A two-helix minibinder for a DUF4426 protein

The starting design is a 63-residue minibinder whose two helices lie against a DUF4426 domain-containing protein from a Xanthomonadales bacterium.

Target sequence: MKSILVILLLVISQFSFSDDSNTVSNKDYQVFYNAFPSTFLTPEVAKNYQIERSANRGLFNISIRKKNNDTSKPAKAKLIVSAKNLLGQEKLVDVKEIIEAGEAIYYIGSFSVSEEEVIHFNIDVIPENSQTSLNVKFTHEF

Starting binder: MTPEEKEAEMRRLLPMMERELDEAIERAKEKGGLTLTVQMKALEYANYGAGPERFRAAVAAAQ

Predicted structure:
Amino acid sequence: MKSILVILLLVISQFSFSDDSNTVSNKDYQVFYNAFPSTFLTPEVAKNYQIERSANRGLFNISIRKKNNDTSKPAKAKLIVSAKNLLGQEKLVDVKEIIEAGEAIYYIGSFSVSEEEVIHFNIDVIPENSQTSLNVKFTHEF
Amino acid sequence: MTPEEKEAEMRRLLPMMERELDEAIERAKEKGGLTLTVQMKALEYANYGAGPERFRAAVAAAQ
């Protein structure tokens, strides 16, 4: 596993890091978000989770946590996704819910991208059994 | 969010993210390969504010 950690760090080093968080929260929920090329996933992971992996596919991940004091647990949500390039063209996004029992719930969005295409994301996250929503807005260059 | 509020949130969340990444890696060992959870938690940890220097330090300490 130390070799796997080193491999993960080498792959991650190809992406920009920020001192700012990739998260948004309210009183009850914390949402983590990232966008990345589909080739960030290893071929094995992409195959096992039936996620398309190619130079022309981008992904995002939304993870929702329900807060409970100093801990939190994965939570389900509905997502309303808008993804537009700099020309204002709407990207067709296919969202897949992936549940790893007892560990995680992920919402993986898949869409076509060209190299160096900039995408503006505007995603409303509506946690299950909640009357409030969280809005995730961010920009990523693929 | 103010710099002080960001720091407080990071101090609260980073230990949790690090623990969950470690647990995900251990589960992946039992399955014999990387999982989506490992890749996603590694990305979350790297991007939330830990930065590549902290990952490099952790790798060095583990060797």
């Amino acid at each position: 596993m130390k070799s796997i950690l080193v491999i993960l760090l080498l792959v991650i080093s190809q992406f920009s890091f920020s001192d700012d968080s990739n998260t948004v929260s309210n009183k009850d929920y914390q949402v983590f978000y990232n966008a990345f090329p589909s080739t960030f996933l290893t071929p094995e992971v992409a195959k096992n989770y039936q996620i398309e992996r190619s130079a022309n596919r981008g992904l995002f991940n939304i993870s929702i946590r329900k807060k409970n004091n100093d801990t939190s647990k994965p939570a389900k949500a509905k997502l309303i996704v808008s993804a537009k390039n700099l020309l204002g063209q709407e990207k067709l996004v296919d969202v897949k819910e992936i549940i790893e029992a007892g560990e995680a719930i992920y919402y993986i969005g898949s869409f076509s991208v060209s190299e160096e295409e900039v995408i503006h994301f505007n995603i409303d996250v509506i946690p299950e059994n909640s009357q409030t929503s969280l809005n995730v807005k961010f920009t990523h260059e693929f | 969010m103010t710099p002080e509020e960001k720091e407080a949130e990071m101090r609260r969340l980073l230990p949790m993210m690090e623990r969950e990444l470690d647990e995900a890696i251990e589960r992946a060992k039992e399955k014999g390969g990387l999982t989506l959870t490992v890749q996603m938690k590694a990305l979350e940890y790297a991007n939330y504010g830990a930065g590549p220097e902290r990952f490099r330090a952790a790798v060095a300490a583990a060797q």

The second helix makes most of the interface. Its Leu36 rests on target Val45, Tyr49 and Ile98, while its Met40 and Leu43 cover an aromatic patch around target Phe36 and Phe40. Nearby, binder Thr37 hydrogen-bonds to target Glu100. The first helix lays its Leu13 and Met17 on target Phe32, and its Glu20 forms a salt bridge with target Arg65.

All structures and effects here come from a prediction model, and none is confirmed by experiment. Each step makes mutations in the current lead, the best binder so far, and is judged against it.

Step 1, Leu36→Lys + Pro52→Ile, is predicted to diminish binding sharply. The variant cannot be placed reliably on the target, so its contacts are unknown. Putting a charged lysine into the hydrophobic site of binder Leu36 is a plausible cause, although the proline that lay against target Phe17 changes too.

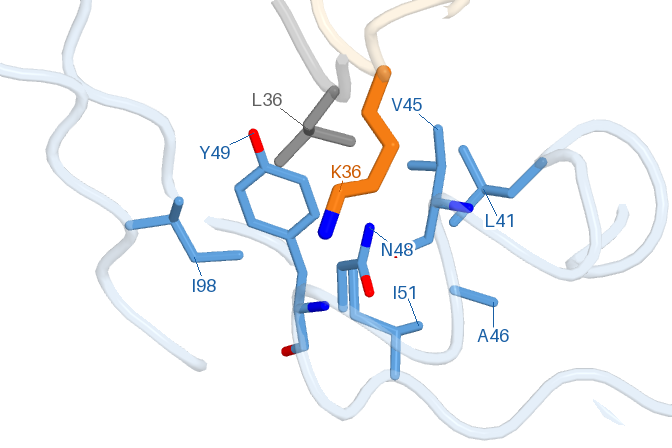
Leu36→Lys, overlaid on the earlier pose near target Val45, Tyr49 and Ile98, with the old side chain gray, the new one orange and target residues blue. In every panel, a dashed line is a polar contact in that particular model; some don't hold up in repeat predictions, and the text doesn't count them.

Step 2 tries Lys41→Arg + Phe55→Trp, and computed binding holds level. The arginine gains a salt bridge to target Glu103 and a hydrogen bond to its backbone, but it keeps a positive charge beside target Arg65. The tryptophan rests on target Phe40, where the phenylalanine met target Leu9. New contacts need not add up to a net gain.

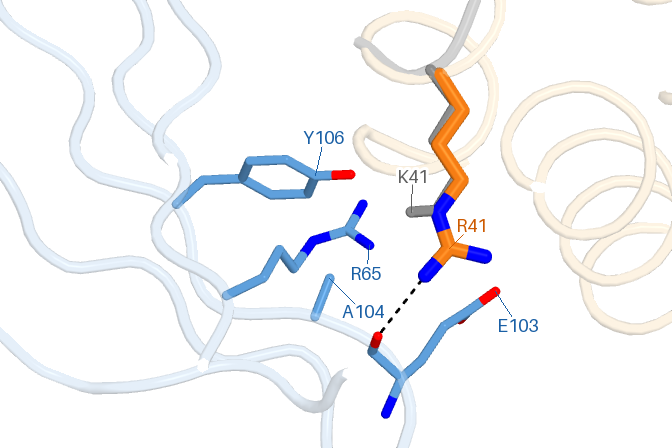
Lys41→Arg beside target Arg65, Glu103 and Tyr106.

In step 3, Lys29→Val + Thr37→Glu underperforms in silico. The threonine's side-chain hydrogen bond to target Glu100 gives way to two neighboring negative charges, which probably repel. The valine also gives up the lysine's contact with target Met1, so the cost may be shared.

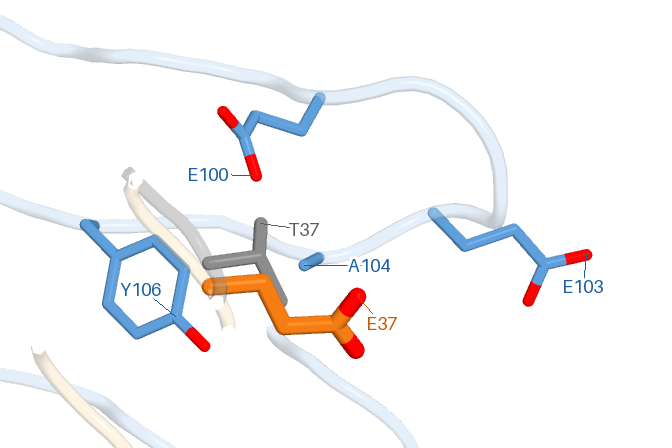
Thr37→Glu among target Glu100, Glu103, Ala104 and Tyr106.

With Lys6→Leu + Phe55→Val in step 4, computed binding goes down. Binder position 6 only grazes the target either way. The small valine loses the phenylalanine's packing against target Leu9, and the binder moves. That lost packing may matter, and a new salt bridge from binder Lys31 to target Glu103 does not rescue the variant.

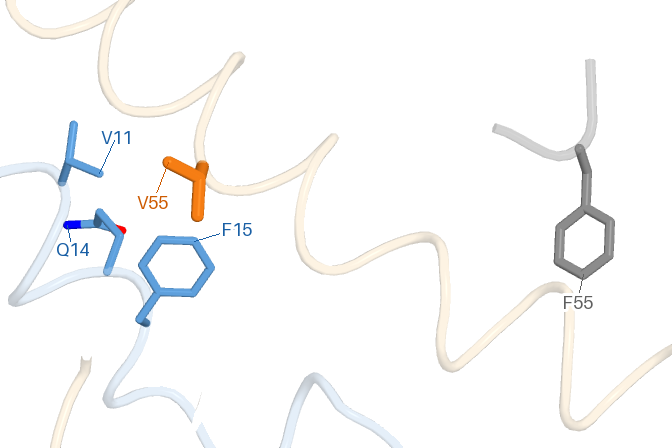
Phe55→Val near target Val11, Gln14 and Phe15, with the old binder overlaid on the new pose.

Step 5 combines Glu7→Asp + Leu13→Gln + Gln39→Met and leaves predicted binding about the same. Binder position 13 trades packing on target Phe32 for a hydrogen bond to target Gln30. Binder position 39 makes the opposite trade, giving up hydrogen bonds to the target backbone to nestle against target Phe40, Leu41 and Val45. The aspartate makes no lasting contact, and the starting design remains the current lead.

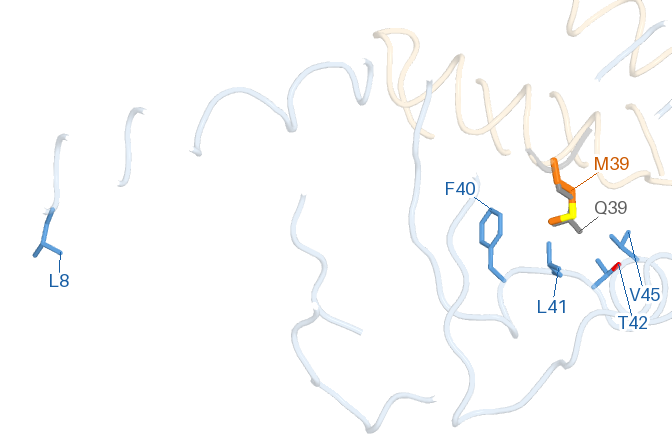
Gln39→Met with target Phe40, Leu41, Thr42 and Val45.

Step 6, Arg27→Gly + Met40→Gly, underperforms badly in silico and yields no dependable pose. Glycine removes both the arginine that leaned on target Glu103 and the methionine that filled the space among target Phe36, Phe40, Asn61 and Tyr106. Emptying that space is likely costly, and the flexible glycines may also loosen both helices.

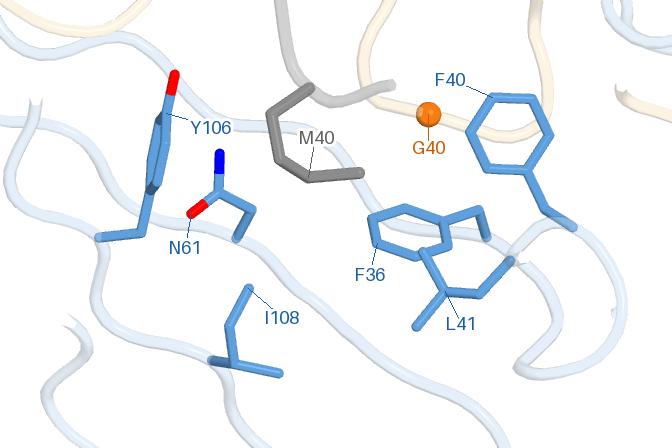
Met40→Gly, overlaid on the earlier pose among target Phe36, Phe40, Asn61 and Tyr106.

Step 7, Leu13→Gln + Gln39→Met + Ala50→Gly, is predicted to boost binding. The glutamine again bonds to target Gln30, and the methionine again covers target Phe40, Leu41 and Val45. The glycine has no stable contact, but the binder settles differently: its Arg12 bonds to the backbone of target Asp70, and its Phe55 moves onto target Phe40. This variant differs from step 5 at both positions 7 and 50, so the glycine cannot take sole credit. All three mutations enter the current lead.

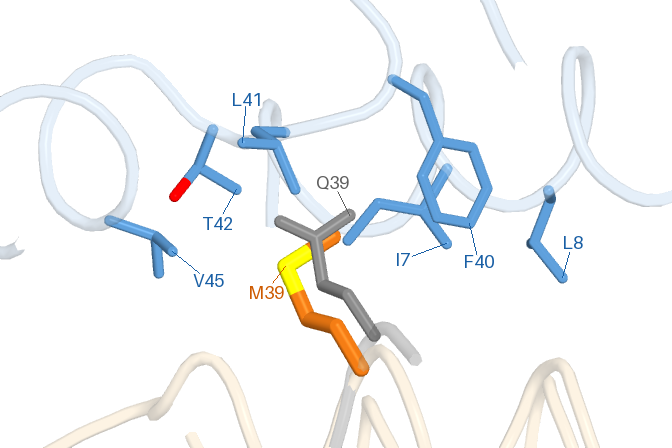
Gln39→Met with target Ile7, Leu8, Phe40, Leu41 and Val45.

Computed binding is essentially unchanged by step 8, Met16→Ile + Arg27→Leu + Gln63→Arg. Binder positions 16 and 63 were marginal contacts to begin with. Binder Arg27 had a salt bridge to target Glu103, which appears dispensable, as exposed charge pairs often are.

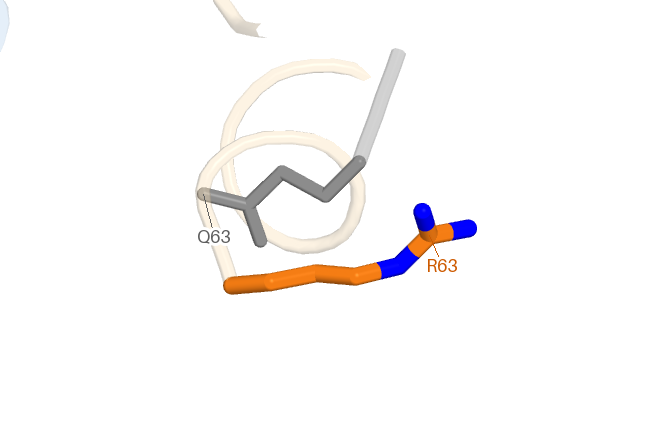
Gln63→Arg, with the old binder overlaid on the new pose and no target residue close enough to draw.

Step 9 makes Lys31→Glu + Pro52→Ile + Arg56→Ala and ties the current lead in silico. Of the old residues only the lysine brushed the target, and none of the new ones engages it. Isoleucine being tolerated at binder position 52 here supports the suspicion that Leu36→Lys was the trouble in step 1.

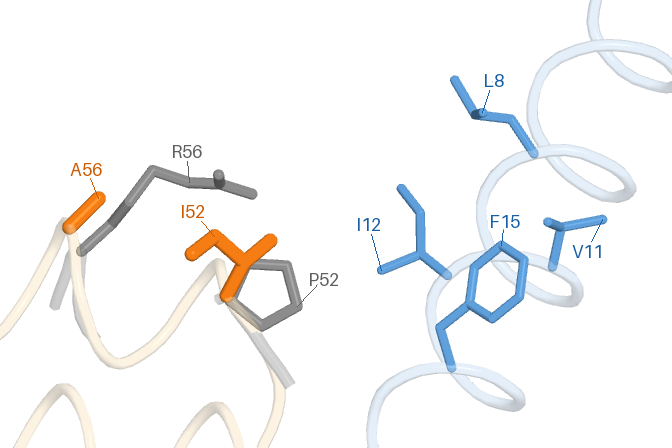
Pro52→Ile + Arg56→Ala near target Leu8, Val11, Ile12 and Phe15.

Glu7→Asp + Glu53→Arg, in step 10, has no clear effect on predicted binding. Neither position holds on to the target before or after, which may be why even a charge reversal passes unnoticed.

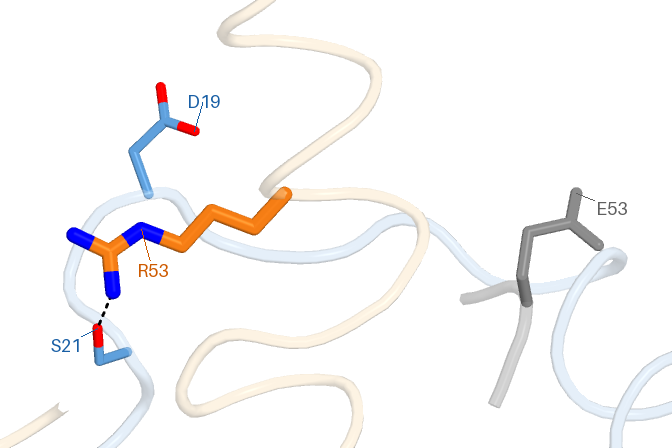
Glu53→Arg near target Asp19 and Ser21, with the old binder overlaid on the new pose.

Step 11 introduces Ala46→Ser + Gly49→Leu, and computed binding stays about where it was. Neither site makes a lasting contact in either form. Elsewhere, binder Asn47 meets target Ser21 and binder Tyr48 bonds to target Gln30, while binder Arg12 lets go of target Asp70. These changes may roughly cancel.

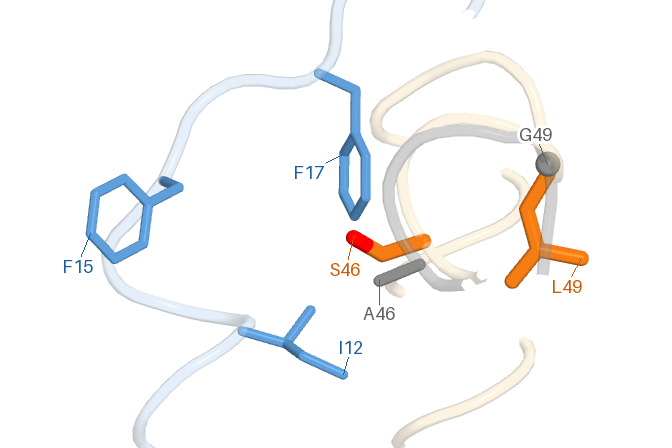
Ala46→Ser + Gly49→Leu near target Ile12, Phe15 and Phe17.

With Glu44→Arg + Asn47→Asp + Tyr48→Trp in step 12, computed binding goes down steeply. The arginine still lies on target Phe32, but the aspartate loses the hydrogen bond to target Asn34, and the tryptophan loses the tyrosine's packing on target Thr23 and Phe32. The binder shifts, and its Arg12, Gln13 and Met17 all lose their partners. This stretch of the second helix may help position the first, though the three mutations cannot be separated.

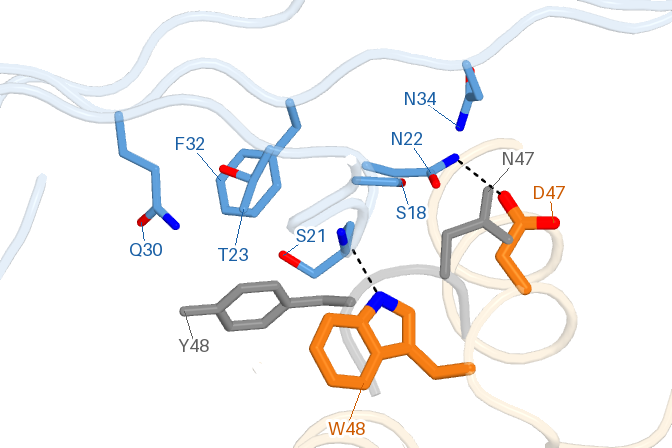
Asn47→Asp + Tyr48→Trp with target Ser21, Asn22, Thr23, Phe32 and Asn34.

Step 13, Gln13→Ala + Leu36→Phe + Gly51→Phe, is predicted to diminish binding. The ring at binder position 36 reaches further across the hydrophobic site, to target Leu41, Ile51, Tyr106 and Ile108, while the other new ring finds no partner. Alanine cannot keep the hydrogen bond to target Gln30, and in the altered pose the first helix also loses contacts with target Phe32, Arg65 and Asp70. Those losses seem to outweigh the extra packing.

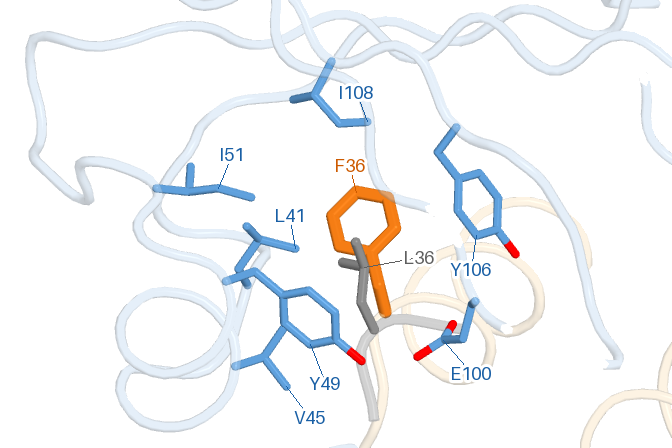
Leu36→Phe among target Leu41, Tyr49, Ile51, Tyr106 and Ile108.

In step 14, Gly49→Leu + Pro52→Phe outperforms the current lead in silico, and both mutations are carried forward. Neither new side chain touches the target consistently, so direct contacts do not explain the gain. The binder repositions, its Arg54 bonding to the backbone of target Asp20 as its Phe55 leaves target Phe40. Replacing glycine and proline could steady the helix, but swapping out either without the other, in steps 9 and 11, brought no gain.

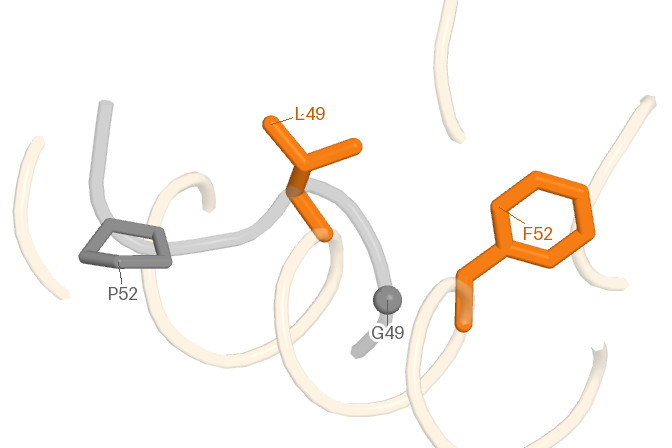
Gly49→Leu + Pro52→Phe, with the old binder overlaid on the new pose and no target residue close enough to draw.

Step 15 tries Met39→Leu + Asn47→Lys, and computed binding goes down. Leucine covers the same target residues as methionine did. The lysine, however, loses the asparagine's hydrogen bond to target Asn34 and only skims target Asn22, while the binder's Arg12, Met17 and Tyr48 lose contacts as it moves. Together with step 12, this suggests that binder position 47 prefers a neutral amide to either charge, though neither step isolates it.

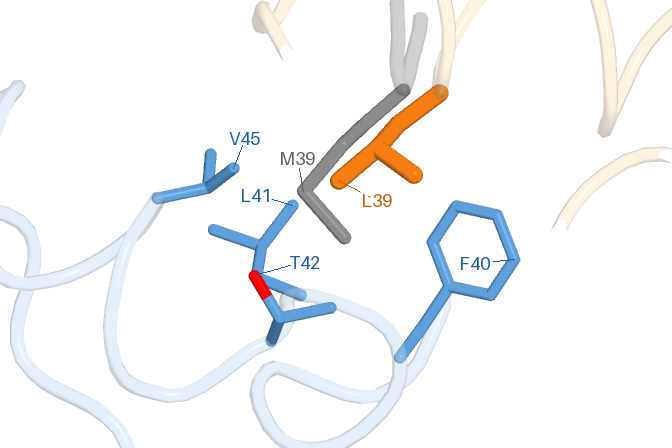
Met39→Leu with target Phe40, Leu41, Thr42 and Val45.

Step 16, Leu34→Ser + Leu36→Phe, performs on a par with the current lead in silico and is not kept. The serine turns a glancing loop contact into hydrogen bonds with target Tyr49 and Glu100. The phenylalanine retains the partners of binder Leu36 and adds target Leu41, Tyr106 and Ile108. The site apparently has room for a ring, with no evident reward for one.

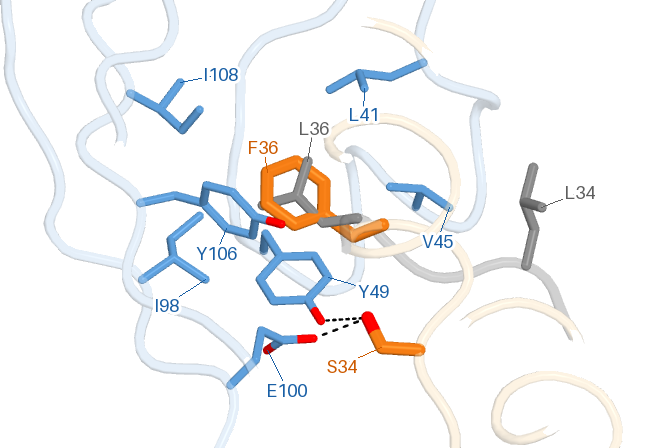
Leu34→Ser + Leu36→Phe with target Val45, Tyr49, Ile98, Glu100 and Tyr106.

In step 17, Glu20→Asp + Thr37→Trp + Glu44→Met is predicted to diminish binding greatly, and no trustworthy pose emerges. Tryptophan may be too bulky for the threonine's place between target Glu100, Glu103 and Tyr106. The shorter aspartate may also struggle to reach target Arg65, and the methionine replaces a residue that lay on target Phe32. Any of these could contribute.

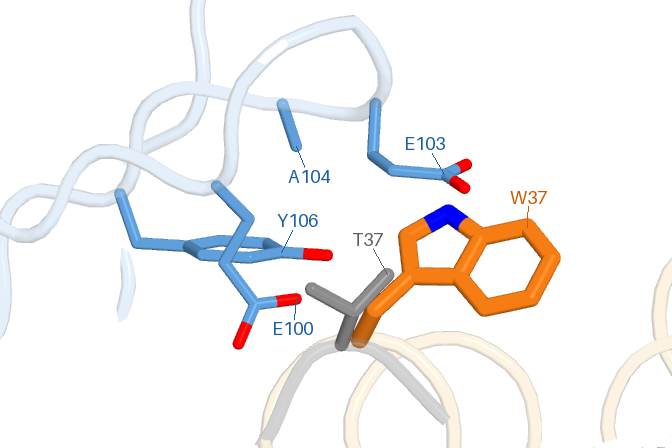
Thr37→Trp among target Glu100, Glu103, Ala104 and Tyr106.

With Glu7→Asp + Lys29→Asn in step 18, computed binding goes up, and the variant becomes the current lead. Both positions are in the first helix and lack stable target contacts before and after, so the interface offers no explanation. Glu7→Asp also appeared in two neutral steps, but neither mutation is tested alone.

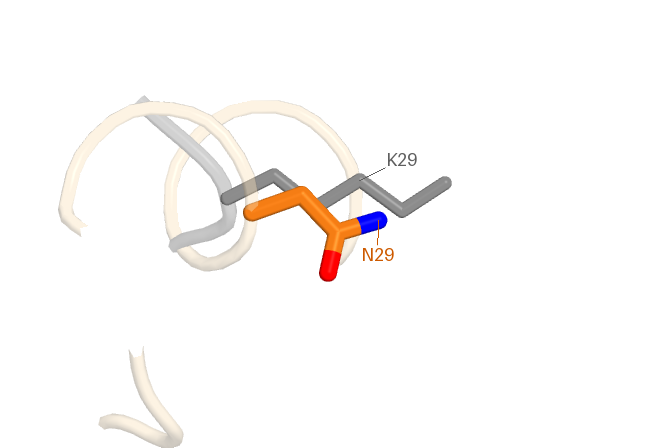
Lys29→Asn, with no target residue close enough to draw.

This design is the best overall and far outperforms the start in silico. It carries Glu7→Asp + Leu13→Gln + Lys29→Asn + Gln39→Met + Gly49→Leu + Ala50→Gly + Pro52→Phe, and its interface is predicted with confidence.

Final binder: MTPEEKDAEMRRQLPMMERELDEAIERANEKGGLTLTVMMKALEYANYLGGFERFRAAVAAAQ

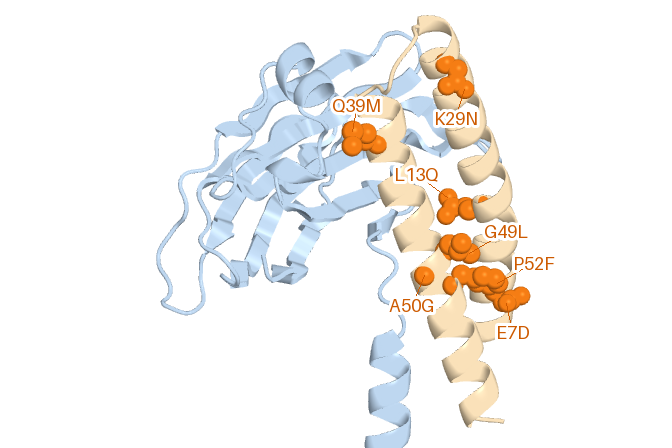
The whole final complex, with the target pale blue, the binder pale orange and the side chains that differ from the start as orange spheres.

Against this target, the predictions favor a helix with a hydrophobic face. Binder Leu36 sits on target Val45, Tyr49 and Ile98, with phenylalanine a tolerated alternative in one setting. Binder Met39, Met40 and Leu43 cover the patch formed by target Phe36, Phe40, Leu41 and Tyr106. Beside them, binder position 37 appears to need a small, neutral hydrogen-bond donor such as threonine for target Glu100.

Further along, the predictions favor keeping binder Glu44, Asn47 and Tyr48 against target Phe32, Asn22 and Thr23, with binder Arg54 reaching the backbone of target Asp20. They also favor a first helix that stays engaged, its Arg12, Gln13, Met17 and Glu20 meeting target Asp70, Gln30, Phe32 and Arg65 respectively.

The changes to avoid, all inferred from combined mutations, are a charge at binder position 36 or 47, an acid or a bulky ring at 37, removal of the side chain at 40, and anything that pulls the first helix away. Extra contacts alone do not reliably raise computed binding, and every predicted gain includes a mutation with no stable target contact, so positions outside the interface deserve attention too.